User: The target is a DUF1801 domain-containing protein from a Bacteroidia bacterium: MSDVENFIYSNDGHQKDVMLFLHNYMVSQPAISAKIRFHIPFYYRKTWICYMNPRKDNSIEFCFIRGRELSDGQGILEYKGRVMVTSVNIKTVKDIPEQALFEVIQEAILLDENVPFTVKKKKK
The starting design is a 64-residue minibinder: EEEEEDEDAARRIRRELVEFAREMIVKIFRAAAGMDPETKKKYLEAAALMMEKLMEDLERDFSQ

A model of the two together, with the target as the first chain:
């Protein structure tokens, strides 16, 4: 088992189940790599995309590194006093807002792949 | 004892931040390879700003 999988299975109950669900989704995406940083799972392709942070309230905080650049059309992400990272807290697999979350994850992956940040380019 | 454990945790977090930043710099340069000059310039400028903001967020979240 990978270090990320070992970490996930070292947790119990809803936290384990939520992390395993989201982990399996992330690693099923082309060329996504998983790695432990800050003692929690991080995901990247070209650069860091997102991470999962188990919280003391037994939730999983799923965090997007370039969160300020994501459209989040359904409004599921929170800043929580952070400058750029956004996140959603998930208590159980049933509580995962799958359609909205997967759309945000796919946007985050495309953001990483396309590389240019959304700085205005009006000059020709 | 609790202060000493907190200081040890803070040192570990700072070390992790440095290592994370070094990895991110490598990833940024690799991602910028092959870009045209205009796109590369915009990418590196935005990536530097992103890295500064990200380090602030991570330090805040993991130092608490």
């Amino acid at each position: 088992m990978s270090d990320v999988e070992n970490f996930i299975y070292s947790n119990d109950g809803h936290q384990k189940d939520v992390m395993l669900f989201l982990h399996n989704y992330m690693v099923s995406q082309p060329a996504i790599s998983a790695k432990i940083r800050f003692h929690i799972p991080f995901y990247y392709r070209k650069t860091w995309i997102c991470y999962m942070n188990p919280r003391k309230d037994n939730s999983i905080e799923f965090c997007f590194i370039r969160g300020r650049e994501l459209s989040d059309g359904q409004g599921i992400l929170e800043y929580k006093g952070r400058v750029m990272v956004t996140s959603v807290n998930i208590k159980t697999v049933k509580d995962i807002p799958e359609q909205a979350l997967f759309e945000v994850i796919q946007e985050a992956i495309l953001l990483d792949e396309n590389v240019p940040f959304t700085v205005k380019k009006k000059k020709k | 004892e609790e202060e000493e454990e907190d200081e040890d945790a803070a040192r570990r977090i700072r070390r992790e931040l440095v290592e994370f930043a070094r990895e991110m710099i490598v990833k940024i340069f690799r991602a910028a390879a092959g870009m045209d000059p205009e796109t590369k310039k915009k990418y590196l400028e935005a990536a530097a700003l992103m890295m500064e903001k990200l380090m602030e967020d991570l330090e805040r979240d993991f130092s608490q």
Where does it sit?

Expert: Two binder helices form the interface. Helix 1 lies against target F38, W48 and the basic pair K35 and R37. Helix 2 runs from target F117 past the R82 to V85 loop to Y51. All structures here, and all verdicts on whether a substitution helps binding, are computed rather than measured.

User: What do A46->Q and K53->I do in helix 2?

Expert: This variant is superior to the start by the score and becomes the running best. Binder Q46 keeps alanine's contact with target F117 and adds a hydrogen bond to the V119 backbone. Binder I53 touches target V83 and M84, as lysine does, and also V119, nonpolar neighbours that suit isoleucine. Either substitution could account for the gain.

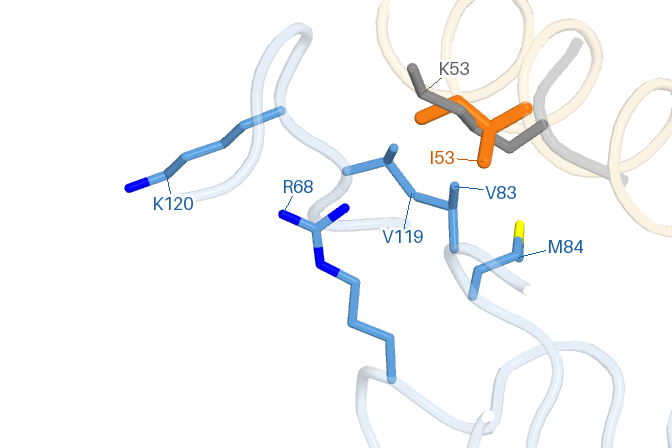
Binder K53->I near target V83, M84 and V119, with the old side chain gray, the new one orange and target residues blue. Here and below, any dashes link polar atoms that lie close in one sampled model; the text follows the consensus of the predictions, so the two can differ.

User: And K27->M with R60->Y?

Expert: By the score the pair is superior, so both carry forward. In helix 1, M27 keeps lysine's contacts with target Y44, T47 and W48 but leaves K46. In helix 2, Y60 gives up arginine's hydrogen bond to the target G81 backbone and rests against G81 and R82. Each removes a positive charge near a basic target residue, which may help.

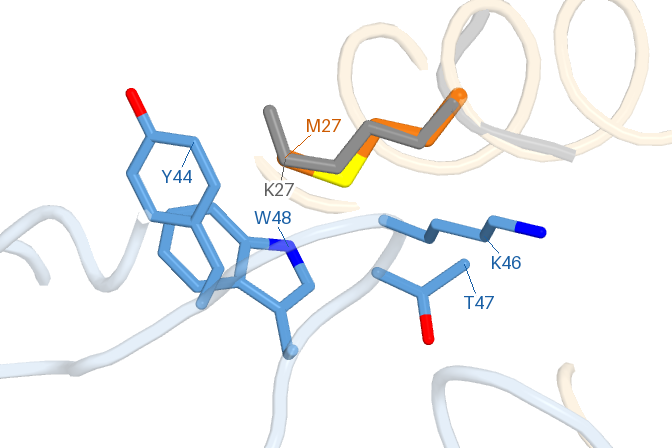
Binder K27->M beside target Y44, K46, T47 and W48.

User: What about R12->Y, D57->Y and D61->G?

Expert: The result is far inferior to the running best by the score, with no reliable pose. Binder R12 only grazes target H39, but D57 hydrogen-bonds to the backbone of target V83, M84 and V85, while binder D61 forms a salt bridge with target R82 and a hydrogen bond with Y51. Losing these aspartates is the likeliest cause.

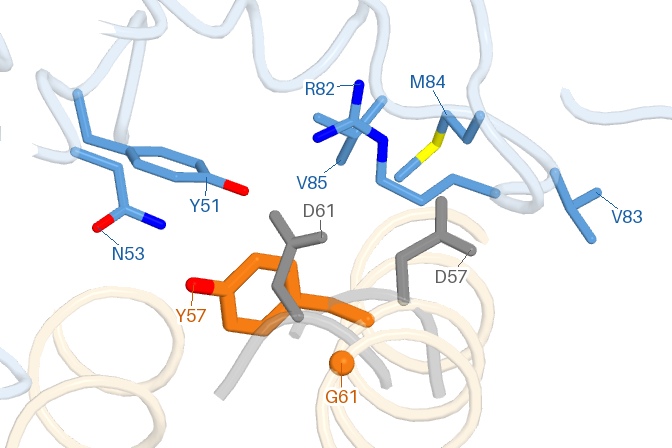
Binder D57->Y and D61->G, overlaid on the earlier pose, with target Y51 and R82 to V85.

User: How do M27->L and A47->V fare?

Expert: They are inferior by the score. Binder L27 still meets target Y44, T47 and W48, and V47 still meets target F117, although binder M50 loses target V119. Branched side chains may fit less comfortably, but the contacts explain little.

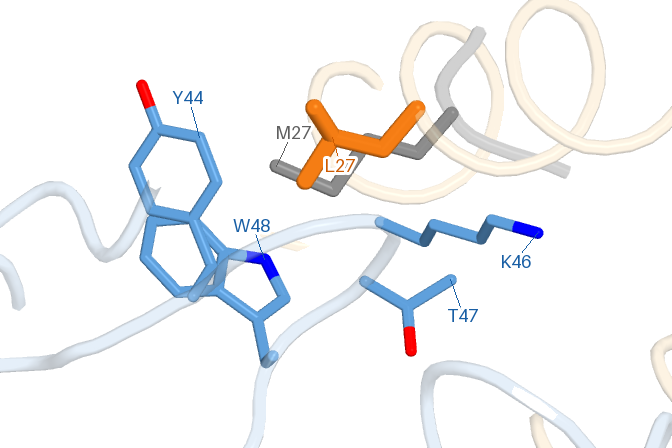
Binder M27->L among target Y44, T47 and W48.

User: Suppose E16->M is paired with Q46->L.

Expert: That variant is far inferior by the score and cannot be placed with confidence. In the running best, binder E16 hydrogen-bonds to target H39 and the F38 backbone, and Q46 to the target V119 backbone. Neither new side chain can replace a polar contact, though their separate effects are unknown.

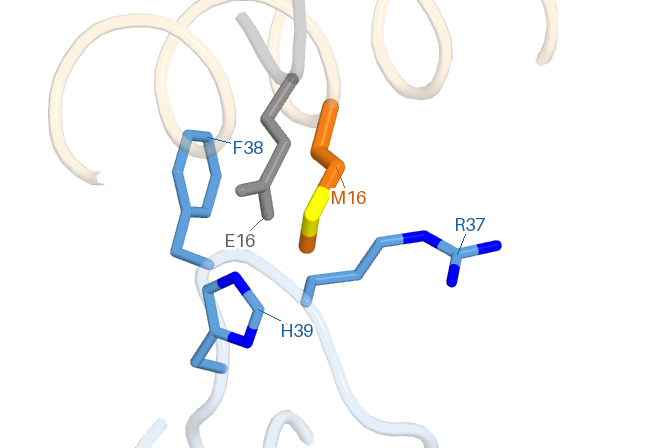
Binder E16->M, overlaid on the earlier pose, with target R37, F38 and H39.

User: What happens with L17->N and D57->G?

Expert: By the score this is far inferior, and its pose is uncertain. Asparagine puts a polar group where binder L17 leans on target F38. Glycine removes the carboxylate that holds the target's V83 to V85 backbone, and may also loosen helix 2.

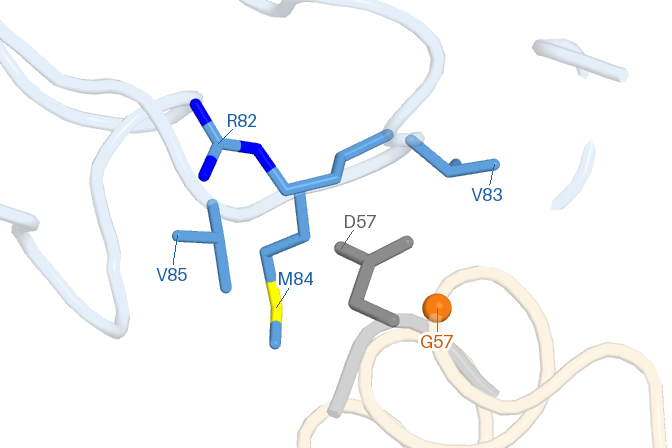
Binder D57->G, overlaid on the earlier pose, with target R82 to V85.

User: And I28->L, A31->I and A47->S?

Expert: The trio is superior by the score and joins the running best. Binder L28 settles against target F117, which isoleucine only brushes. Binder I31 reaches target K46, where alanine has no lasting contact. Binder S47 stays on target F117, while binder Y43 and Q46 lose that ring. The added packing from helix 1 plausibly helps, but no substitution is isolated.

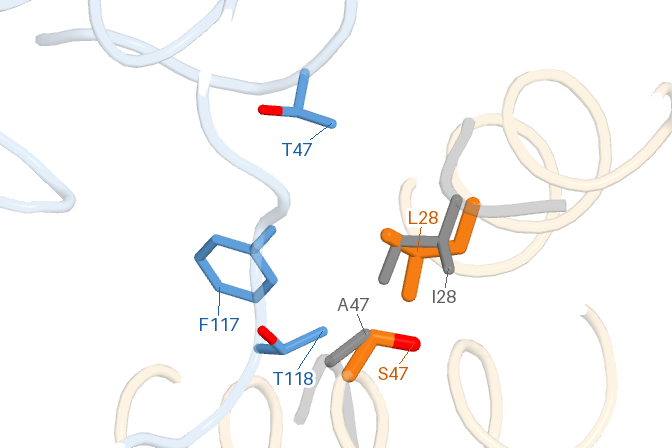
Binder A47->S and I28->L around target T47, F117 and T118.

User: What about F20->Y, Q46->R and D57->S?

Expert: Together they are far inferior by the score, yielding no dependable pose. Binder F20 nestles among target R37, F38, F42 and W48, where a hydroxyl may not fit. Arginine adds charge where Q46 meets target T118 and V119, and serine probably cannot reproduce aspartate's hold on the target loop.

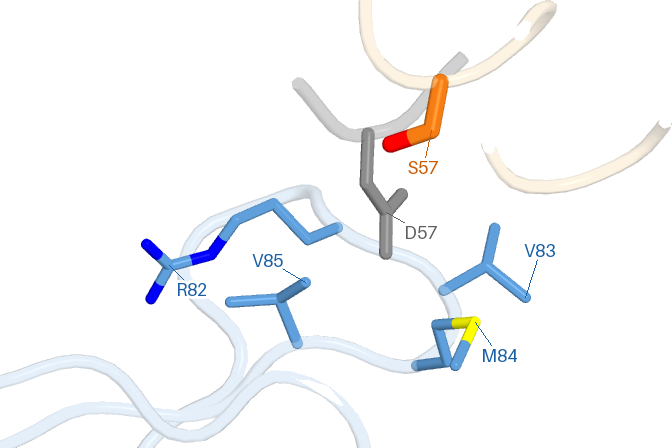
Binder D57->S, overlaid on the earlier pose, with target R82 to V85.

User: How about E16->W with M50->F?

Expert: The two designs are about level by the score, so the running best stays. Binder W16 trades the hydrogen bond to the target F38 backbone for packing against F38 and H39. Binder F50 keeps target M84, F117 and V119, loses T118, and gains I65 and R66. Both rings seem to fit, though a gain at one position could mask a loss at the other.

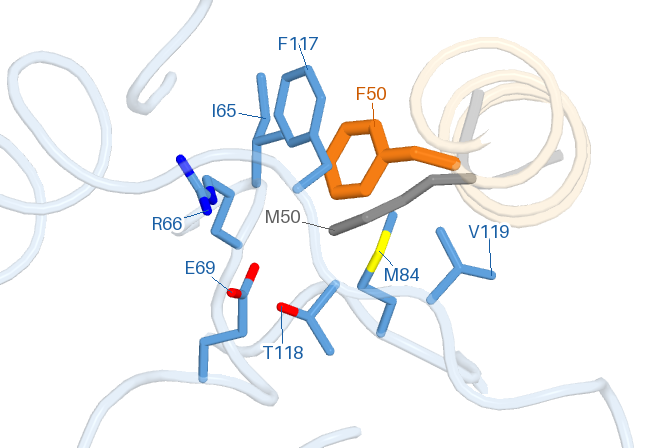
Binder M50->F among target I65, R66, M84, F117 and V119.

User: What do Q46->N, L54->Y and Y60->K do?

Expert: They make a variant that is far inferior by the score. The shorter binder N46 loses the backbone hydrogen bond with target V119 and hardly reaches it. Binder Y54 meets target I65 and M84, as leucine does, but brings bulk and a hydroxyl. Binder K60 swaps packing on target G81 and R82 for a hydrogen bond to the G81 backbone. Binder D57 also loses packing on target V83, suggesting that helix 2 sits less snugly.

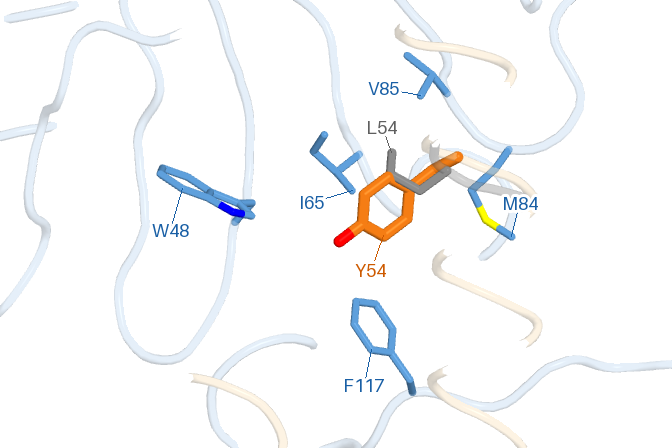
Binder L54->Y near target W48, I65 and M84.

User: And E16->A with E23->Q?

Expert: This pair is inferior by the score. Binder A16 touches target F38 without the hydrogen bond. Binder Q23 stays on target W48 but replaces salt bridges to K35 and R37 with a hydrogen bond to R37. That basic patch probably prefers an acid, although either loss could matter.

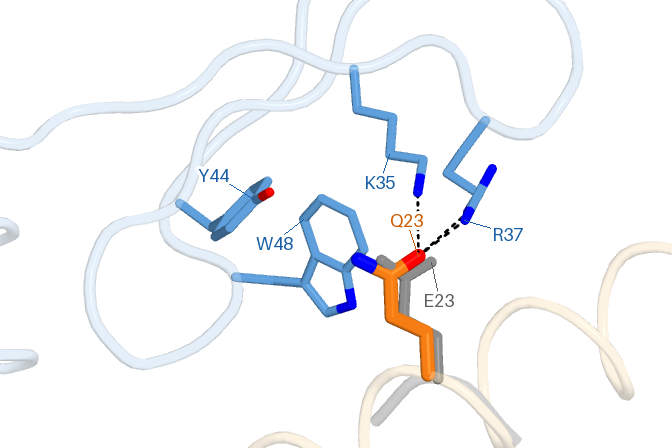
Binder E23->Q facing target K35, R37 and W48.

User: What comes of F20->Y, Y60->M and F62->T?

Expert: A design far inferior by the score, with no trustworthy pose. Threonine is too small to cover target F38, I40, F42 and Y51 as binder F62 does, and methionine removes the ring lying on target G81 and R82. Binder Y20 again comes with other substitutions, so its own cost is unclear.

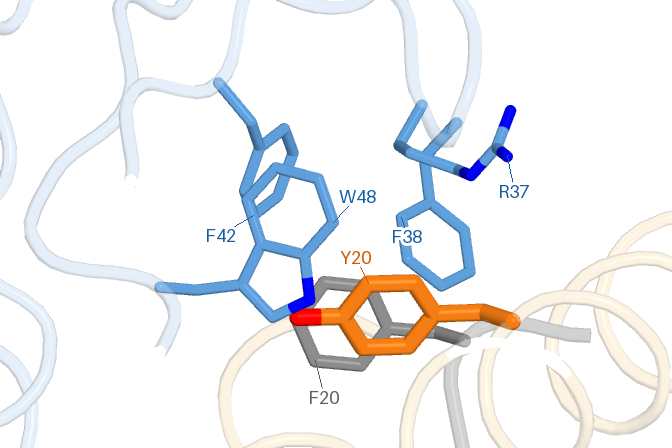
Binder F20->Y among target R37, F38, F42 and W48.

User: How do E16->Y and L58->K compare?

Expert: By the score they are far inferior, and the binder has no clear placement. Lysine brings a charge to where binder L58 meets target F38 and Y51. Tyrosine removes the E16 carboxylate, but the variant with W16 holds level, so K58 is the stronger suspect.

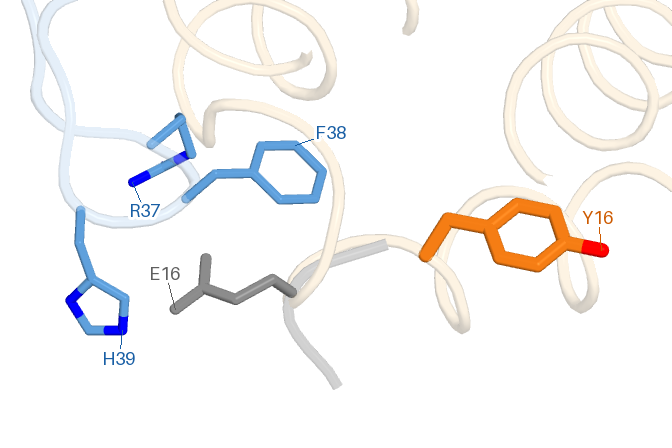
Binder E16->Y, overlaid on the earlier pose, with target R37, F38 and H39.

User: What about I53->L with D57->G?

Expert: That is far inferior by the score, again without a credible pose. Leucine is a mild change where binder I53 touches target V83 and M84. Suspicion therefore falls on glycine, which removes D57's hydrogen bonds to the same loop.

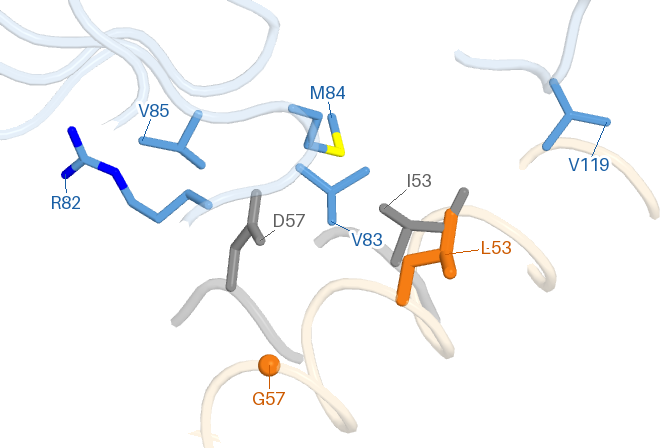
Binder D57->G and I53->L, overlaid on the earlier pose, with target R82 to V85 and V119.

User: And F20->V with L58->D?

Expert: The variant is far inferior by the score, and its position is unresolved. Binder F20 and L58 both lie against target F38. Valine likely leaves a gap there, while aspartate puts a charge against an aromatic surface.

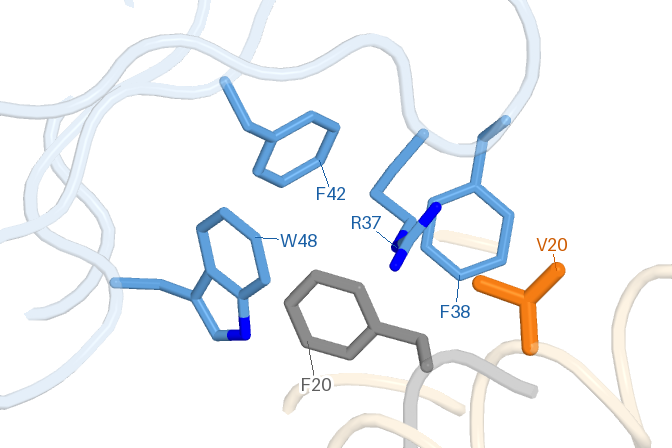
Binder F20->V among target R37, F38, F42 and W48.

User: What do E16->A, L17->E and I31->V do?

Expert: They are inferior by the score. Binder A16 and E17 both still touch target F38, but the hydrogen bond is gone and an acid replaces leucine beside the ring. Binder V31 keeps target K46. Elsewhere, binder F62 loses target F42 and Y51, and binder L49 loses target V119, hinting at a looser fit.

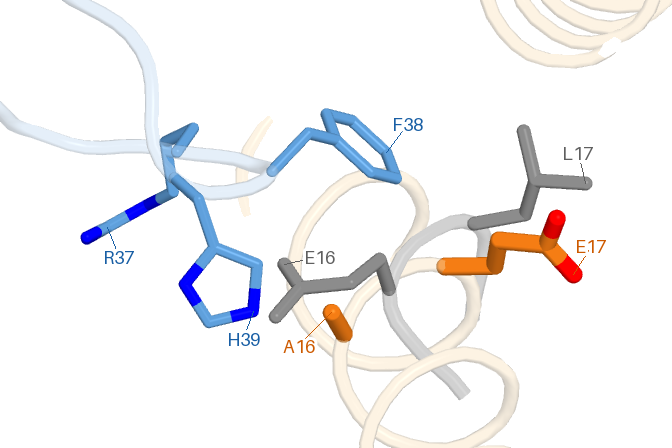
Binder E16->A and L17->E beside target R37, F38 and H39.

User: How about I31->F with M50->L?

Expert: By the score, this pair is inferior. Binder F31 keeps target K46 and adds P116, while L50 retains methionine's partners, target M84 and F117 to V119. Binder D61 loses its packing on target R82, but the contacts offer no clear explanation.

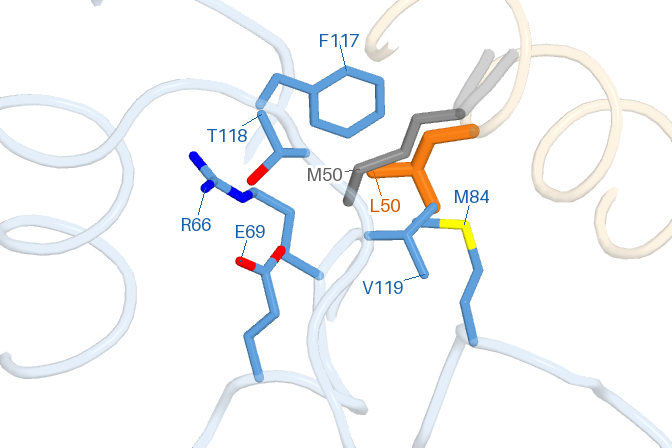
Binder M50->L among target M84, F117, T118 and V119.

User: Which design is best overall?

Expert: The one carrying K27->M, I28->L, A31->I, A46->Q, A47->S, K53->I and R60->Y. It is far superior to the start by the score, with a confidently predicted interface.
Its sequence is: EEEEEDEDAARRIRRELVEFAREMIVMLFRIAAGMDPETKKKYLEQSALMMEILMEDLEYDFSQ

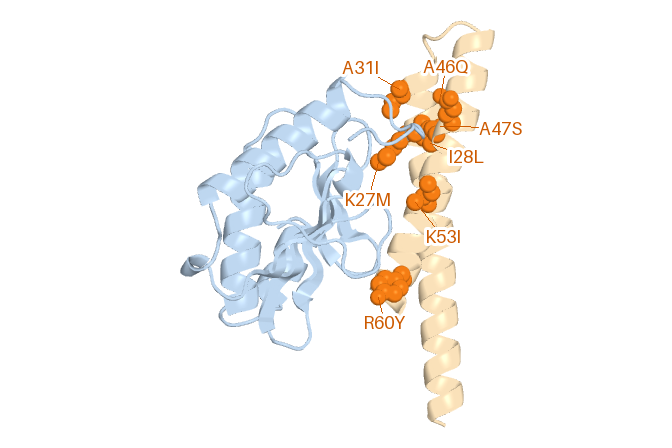
The whole final complex, with the target pale blue, the binder pale orange and side chains that differ from the start as orange spheres.

User: What does this target want from a binder?

Expert: The predictions favor a nonpolar core with well-placed acids, though every variant combines substitutions, so single-position preferences are inferred. Binder F20 and F62 supply rings, and L17 and L58 aliphatic packing, around target F38. Binder D57 holds the target's V83 to V85 backbone, D61 pairs with target R82, and binder E23 with target K35 and R37.

Around these, they favor binder M27 on target W48, L28 and a small residue at 47 on target F117, and I31 on target K46. They also favor binder Q46 by target V119, nonpolar M50, I53 and L54 on target M84, and Y60 against target R82. Binder position 16 suits glutamate, and perhaps tryptophan.

They argue against replacing binder D57, removing the charge at 23, shrinking the rings at 20 and 62, or putting charges at 17 and 58.